Client: A histidine stands out at this site, in a target loop beside a largely nonpolar helical face. The target is the nitrogen assimilation regulatory protein from Pseudomonadota, possibly just one domain, and the design is a 94-residue minibinder.

Target sequence: MFHIIDDEEQIRNLVKALIVRTGHEALCFESGTQYLEYLNNPDFIPPIAVLTDVTMPGINGYDLAVEIRNNLPFQKIILITAYADEEHHRFAASQLCYTLNKPYHAETLIALITALIACENEHRGSNDKIGAFHQCEFGIDHNCPFHYPDKQSISKP

Starting binder: QLFDDDLLEDILRFLISFIEKHREKNGDEDDEDDIDLLRFLRKLLKKAKLDKKERKKFRKDFKKFMKKLKKHKDDDIPLAEDAFEYVIEEFFDQ

Computed backbone of the complex, before any changes:
Amino acid sequence: MFHIIDDEEQIRNLVKALIVRTGHEALCFESGTQYLEYLNNPDFIPPIAVLTDVTMPGINGYDLAVEIRNNLPFQKIILITAYADEEHHRFAASQLCYTLNKPYHAETLIALITALIACENEHRGSNDKIGAFHQCEFGIDHNCPFHYPDKQSISKP
Amino acid sequence: QLFDDDLLEDILRFLISFIEKHREKNGDEDDEDDIDLLRFLRKLLKKAKLDKKERKKFRKDFKKFMKKLKKHKDDDIPLAEDAFEYVIEEFFDQ
Repeated sequence: MFHIIDDEEQIRNLVKALIVRTGHEALCFESGTQYLEYLNNPDFIPPIAVLTDVTMPGINGYDLAVEIRNNLPFQKIILITAYADEEHHRFAASQLCYTLNKPYHAETLIALITALIACENEHRGSNDKIGAFHQCEFGIDHNCPFHYPDKQSISKP
Repeated sequence: QLFDDDLLEDILRFLISFIEKHREKNGDEDDEDDIDLLRFLRKLLKKAKLDKKERKKFRKDFKKFMKKLKKHKDDDIPLAEDAFEYVIEEFFDQ
């Protein structure tokens, strides 16, 4: 199960299609406000990861990530942005978020989803620190909060 | 088949929306090749088939359209190219 937040309907639907192709479900949300309403609902189903666009009207992806982290301290959050500058990387490190850079090919998204699924399967039913045996293909090897929890001071995707 | 029918519909709707958005940016809303490209995608959306001549023109028109866009930095260009390949693989199966 993945959660997708993007205000552009056709992008949201395409990302869902690509995730479903991997054999997993996806829930879509058109805004950060809509997602936070769902997050606070007793029927909330925790996902493998939350994929959110950064640039959105209303609550942007950064503000959304803070709210998600406040409610779900260990939730995997993927920030999707074309503007991954130093400020972005400092934010992502502080909130323990991954980055998907725009522009991206569908193959890159599918590879990210596959890695998130593999990571979830490796940690299922265990709280052990096995993060060292995974290599993150998304350039966050030393910034992954689930594999290298002591590396949070390194603000690099 | 790479995708089920609902997912293929989402791919086609993405491409239609992408092309419509960028027809405005190109300032050539009357380009007949772009109009034909949209017509082909809408035919596929209605589950109609493209004949051999239409499939050849579809490839040509899409390449022409994408070439016009390369001077515009749009974050969705790689996804649009990938979606185009998915349409070819799924609907031009010959």

Consultant: That is target His105, which meets the binder's fourth helix, while the binder's first helix lies along the target from Gln10 to Arg21. All structures and binding changes here are computational predictions, not observations.

Client: The first step is L79W. Binder Leu79 rests against target Leu14, Tyr104 and Ala106. What happens?

Consultant: The design is predicted to bind far more weakly, and no reliable bound arrangement emerges. Tryptophan is probably too bulky for the space. The start remains the running best, which a mutation replaces only by ranking higher.

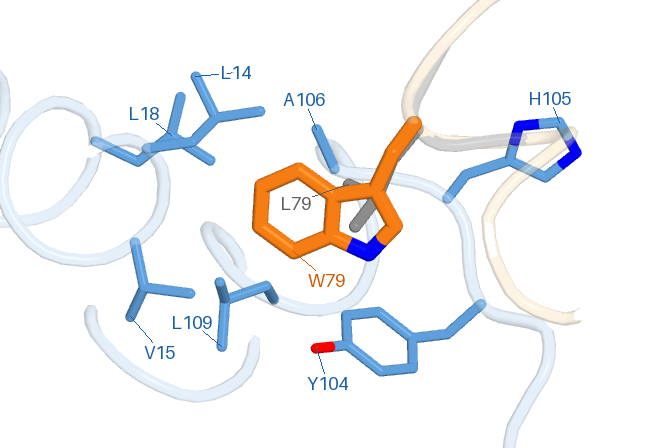
L79W near target Leu14, Tyr104 and Ala106, with the old side chain gray, the new one orange and target residues blue. These views use one predicted model apiece and draw its polar contacts as dashes; a bond that most other predictions lack is treated as absent in the text.

Client: What about D76I? Binder Asp76 sits in a loop, close to the like charge of target Glu8.

Consultant: It ranks lower. Ile76 contacts target Gln10 and Ile11, and binder Leu7 gains target Arg21, but binder Asp10 and Phe14 lose target Asn13 and Ile11, respectively. That rearrangement may cost more than relieving the repulsion saves.

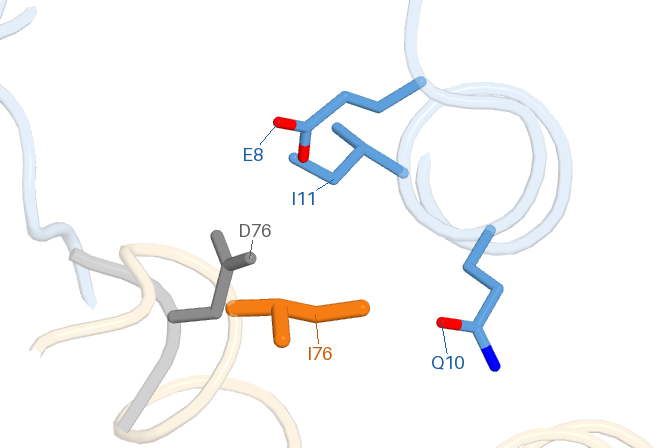
D76I beside target Glu8, Gln10 and Ile11.

Client: And L79A, shrinking the leucine that meets target Leu14, Tyr104 and Ala106?

Consultant: The modelled interaction gets much weaker, with no dependable placement of the binder. Alanine likely leaves a gap. Together with tryptophan, it suggests a space suited to leucine's size.

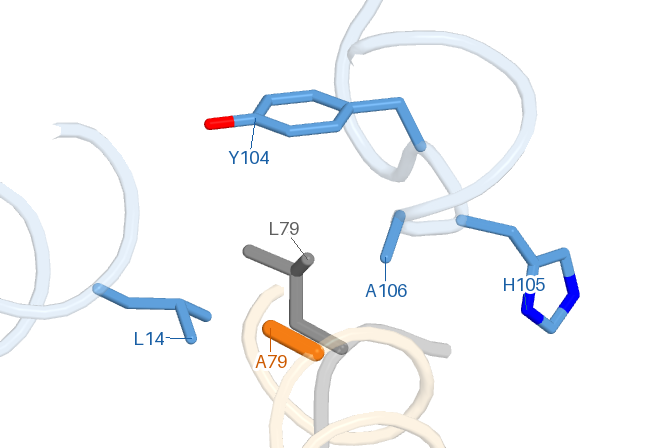
L79A among target Leu14, Tyr104 and Ala106.

Client: Binder Asp82, in the fourth helix, hydrogen-bonds to target His105 and the backbone of Ala106. How does D82T fare?

Consultant: It is predicted to impair binding severely, leaving the binder's position uncertain. Threonine is neutral and has less reach, so it probably cannot reproduce those bonds.

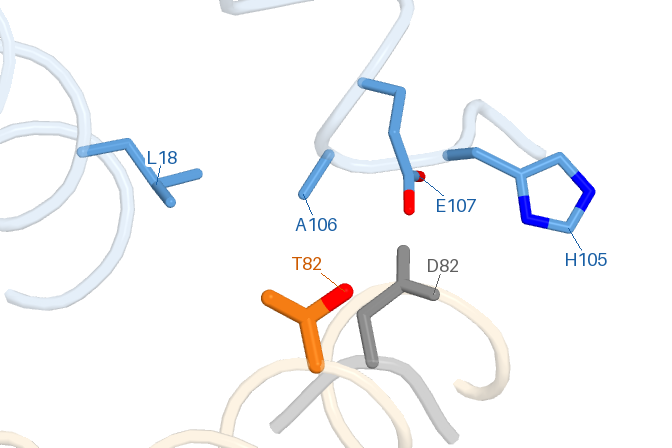
D82T near target His105, Ala106 and Glu107.

Client: D10A trims a first-helix aspartate that lies against target Asn13. What follows?

Consultant: This design is predicted to bind more tightly and becomes the running best. Ala10 only grazes target Asn13, Leu14 and Ala17. Binder Leu7 gains target Leu18 and Arg21, while binder Leu79 and Tyr86 lose target Leu14 and Ala106, respectively. A small, uncharged residue that favors helices may let the first helix settle better.

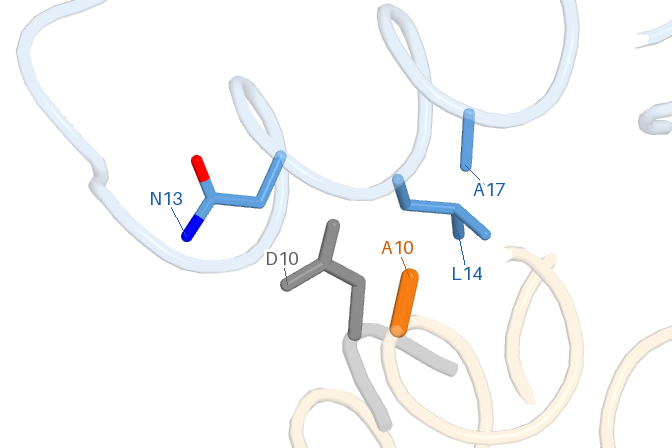
D10A facing target Asn13, Leu14 and Ala17.

Client: With Ala10 in place, what does F14Y do? Binder Phe14 contacts target Gln10, Ile11 and Leu14.

Consultant: It is predicted to weaken binding. Tyrosine keeps the same partners, and binder Leu79 regains target Leu14, so lost contacts are not the explanation. The hydroxyl may be costly to bury against mostly nonpolar neighbors.

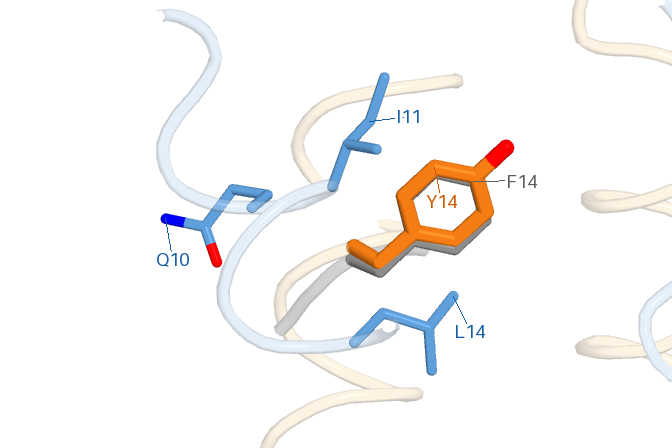
F14Y against target Gln10, Ile11 and Leu14.

Client: The binder's own Ile11 just brushes target Leu14. What about I11K?

Consultant: The modelled interaction gets weaker. Lysine lightly touches target Leu14 and Leu18, while binder Pro78 and Leu79 pick up target Tyr104 and Leu14, respectively. Placing a charge beside leucines plausibly outweighs those gains.

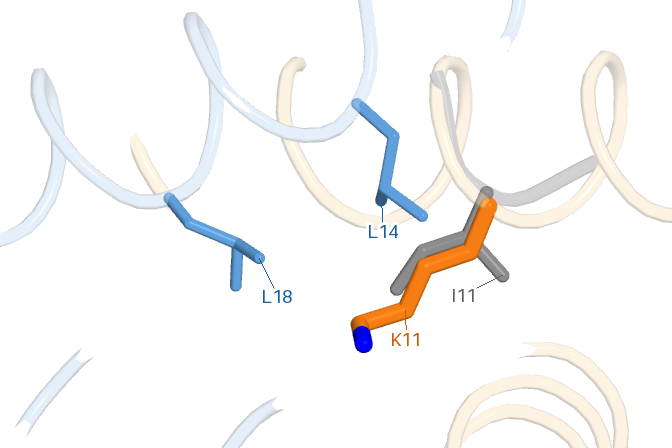
I11K near target Leu14 and Leu18.

Client: D82N puts an amide in place of the carboxylate bonded to target His105 and Ala106. What is the result?

Consultant: It ranks far lower, and no trustworthy complex is predicted. Asparagine is about the size of aspartate, so this and threonine both point to a need for the carboxylate itself, with its charge and accepting oxygens.

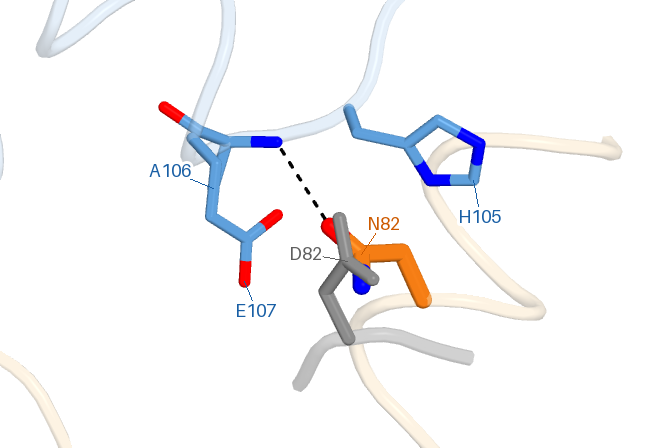
D82N beside target His105, Ala106 and Glu107.

Client: In the running best, binder loop residue Phe3 leans on target Val20. Does F3V matter?

Consultant: Predicted binding is about the same, so Phe3 stays. Valine makes no lasting contact with the target, suggesting that the ring contributes little.

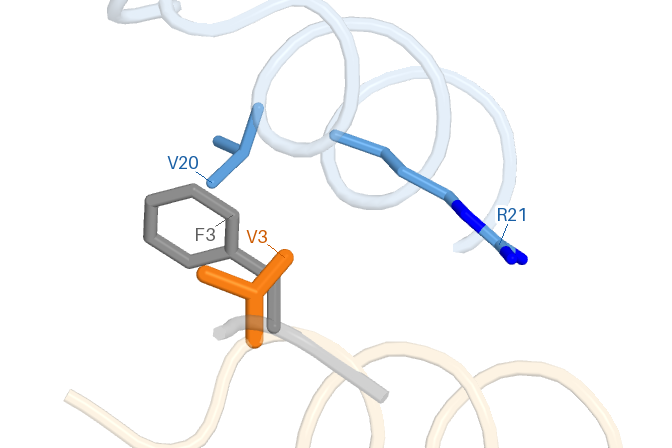
F3V near target Val20 and Arg21.

Client: And R13H? Binder Arg13, in the first helix, only skims target Gln10.

Consultant: The ranking hardly moves, and arginine is retained. Histidine skims the same residue, so the positive charge seems dispensable.

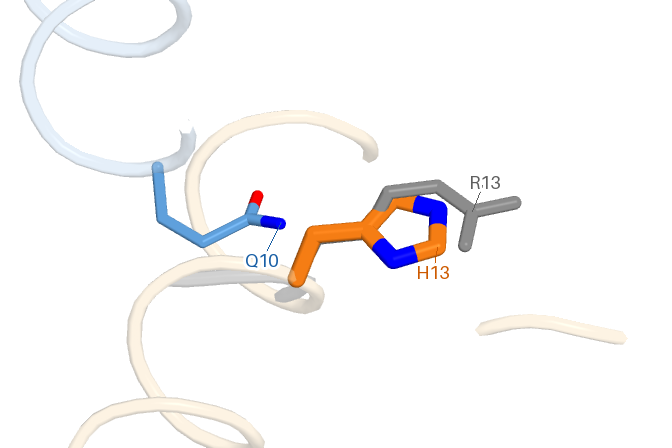
R13H beside target Gln10.

Client: Binder Asp75 lies in a loop against target Lys102. How does D75I do?

Consultant: That design is predicted to bind more weakly. Isoleucine still touches the lysine, but presumably gives up the attraction between opposite charges.

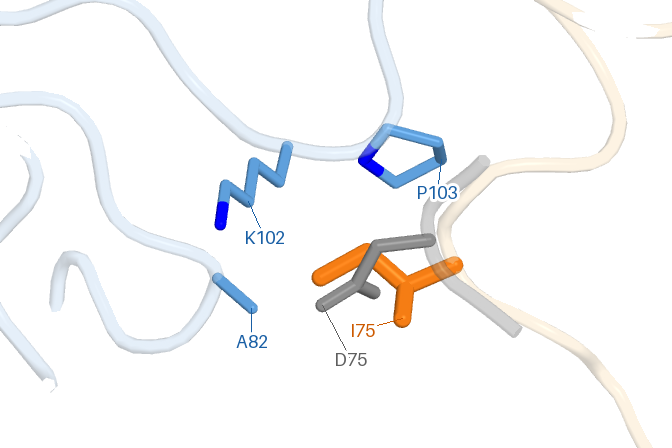
D75I near target Ala82, Lys102 and Pro103.

Client: What of S17N, where the binder's first-helix serine meets target Gln10?

Consultant: The modelled interaction is essentially unchanged, and serine stays. Asparagine keeps that contact, apparently serving as another compact polar neighbor for glutamine.

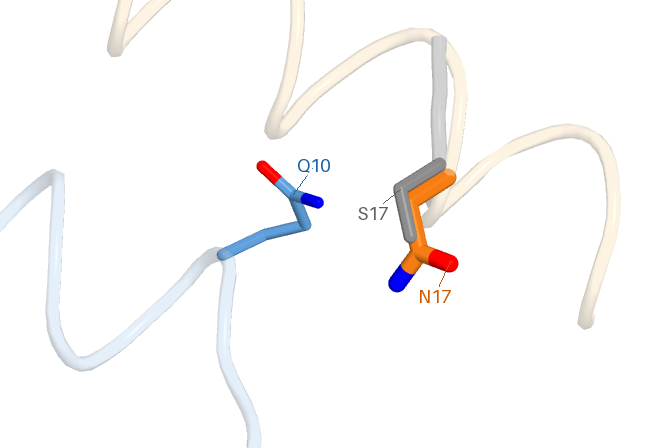
S17N against target Gln10.

Client: F3I replaces the ring on target Val20 with a branched side chain. Any effect?

Consultant: It ranks about level and is not carried forward. Isoleucine contacts target Arg21 instead, seemingly an even trade.

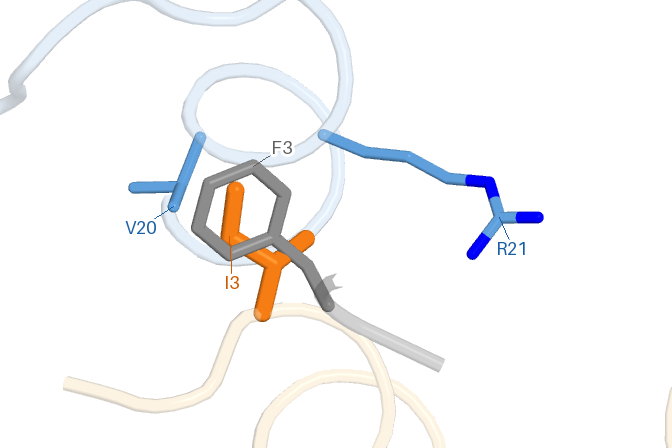
F3I beside target Val20 and Arg21.

Client: And F3L, at that same contact with target Val20?

Consultant: Predicted binding again holds steady, leaving the running best unchanged. Leucine finds no stable partner, though binder Tyr86 regains target Ala106. The substitutions here suggest a peripheral position.

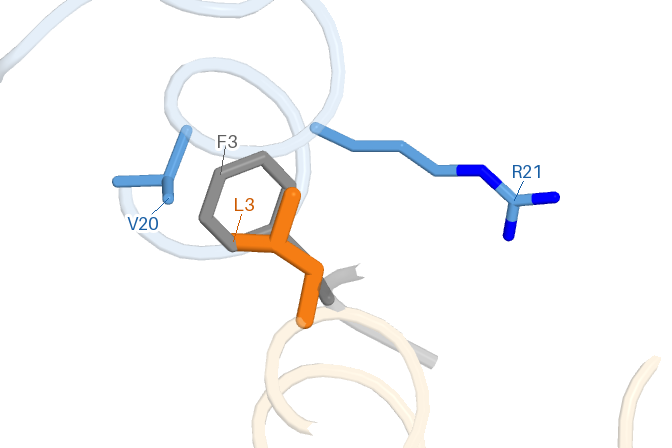
F3L near target Val20 and Arg21.

Client: Binder Asp76 now touches target Ile11 and remains near target Glu8. What does D76Y do?

Consultant: It is predicted to strengthen binding, and joins D10A in the running best. Tyr76 lies against target Ile11 and Lys102 and hydrogen-bonds to the lysine. Isoleucine also removed the negative charge yet ranked lower, so the benefit likely depends on tyrosine's shape and hydrogen bond.

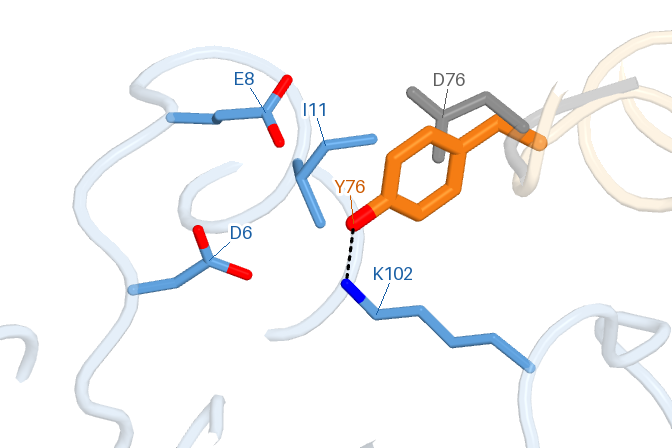
D76Y among target Glu8, Ile11 and Lys102.

Client: On that design, R13Y changes the arginine at the fringe of target Gln10. How does it compare?

Consultant: It ranks lower. Tyrosine makes the same glancing contact as arginine and histidine, so the contacts do not explain the drop.

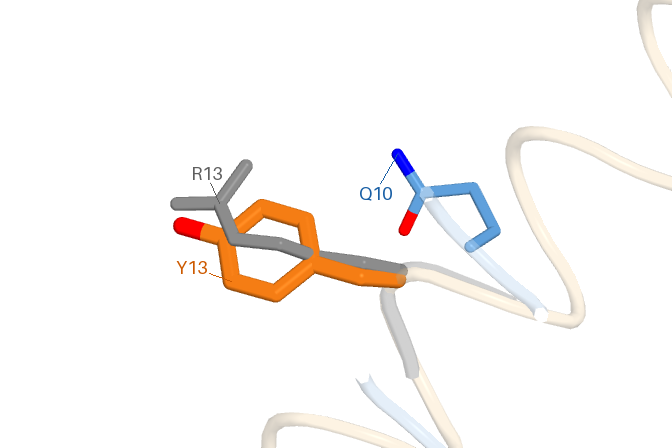
R13Y near target Gln10.

Client: What about S17L, replacing the serine that adjoins target Gln10?

Consultant: This step is predicted to weaken binding greatly, although leucine still meets the glutamine. Since asparagine is tolerated, the trouble may be branched, nonpolar bulk against a polar side chain.

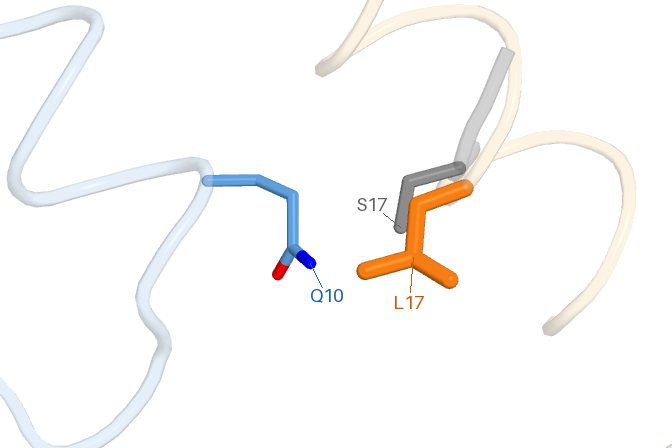
S17L beside target Gln10.

Client: Binder Pro78, early in the fourth helix, sits against target Pro103 and His105. What happens with P78N?

Consultant: It is predicted to improve binding and is kept. Asn78 retains both neighbors and hydrogen-bonds to the backbone of target Pro103, which binder Ile77 now also contacts. Asparagine can donate a hydrogen bond where proline cannot, a likely source of the gain.

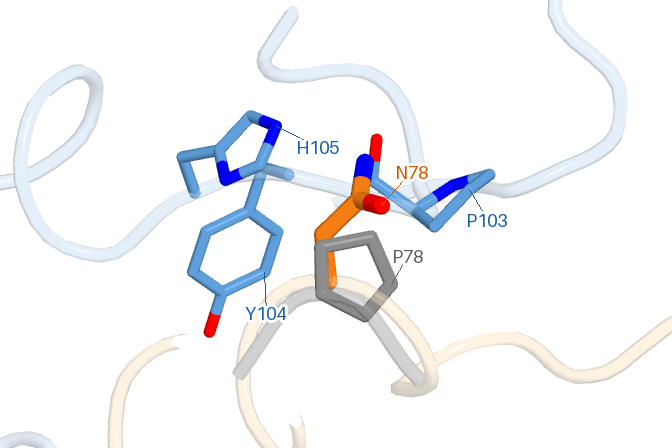
P78N alongside target Pro103, Tyr104 and His105.

Client: Which design is best overall?

Consultant: The one carrying D10A/D76Y/P78N. It ranks far higher than the start, and its interface is predicted with confidence.

Final binder: QLFDDDLLEAILRFLISFIEKHREKNGDEDDEDDIDLLRFLRKLLKKAKLDKKERKKFRKDFKKFMKKLKKHKDDYINLAEDAFEYVIEEFFDQ

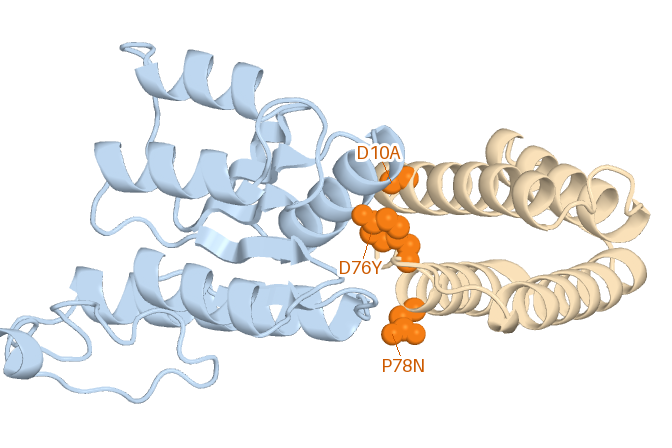
The final complex, with the target pale blue, the binder pale orange and the side chains changed by D10A/D76Y/P78N as orange spheres.

Client: So what does this target want from a binder?

Consultant: The predictions favor anchoring the target stretch from Lys102 to Ala106. Binder Asp82 supplies a carboxylate for target His105 and the Ala106 backbone, and binder Leu79 a medium-sized nonpolar side chain for target Tyr104 and Ala106. Binder Asn78 bonds to the target's Pro103 backbone, while target Lys102 takes a salt bridge from binder Asp75 and a hydrogen bond from binder Tyr76.

Along the target helix, they favor nonpolar Leu7, Ile11 and Phe14 on the binder, a small Ala10 and a compact polar residue at position 17. Binder position 3 accepts several nonpolar side chains, and position 13 takes arginine or histidine.

They argue most strongly against making binder Leu79 much larger or smaller, losing the carboxylate at 82, or placing leucine at 17. They also disfavor lysine at 11, tyrosine at 13 or 14, and isoleucine at 75 or 76.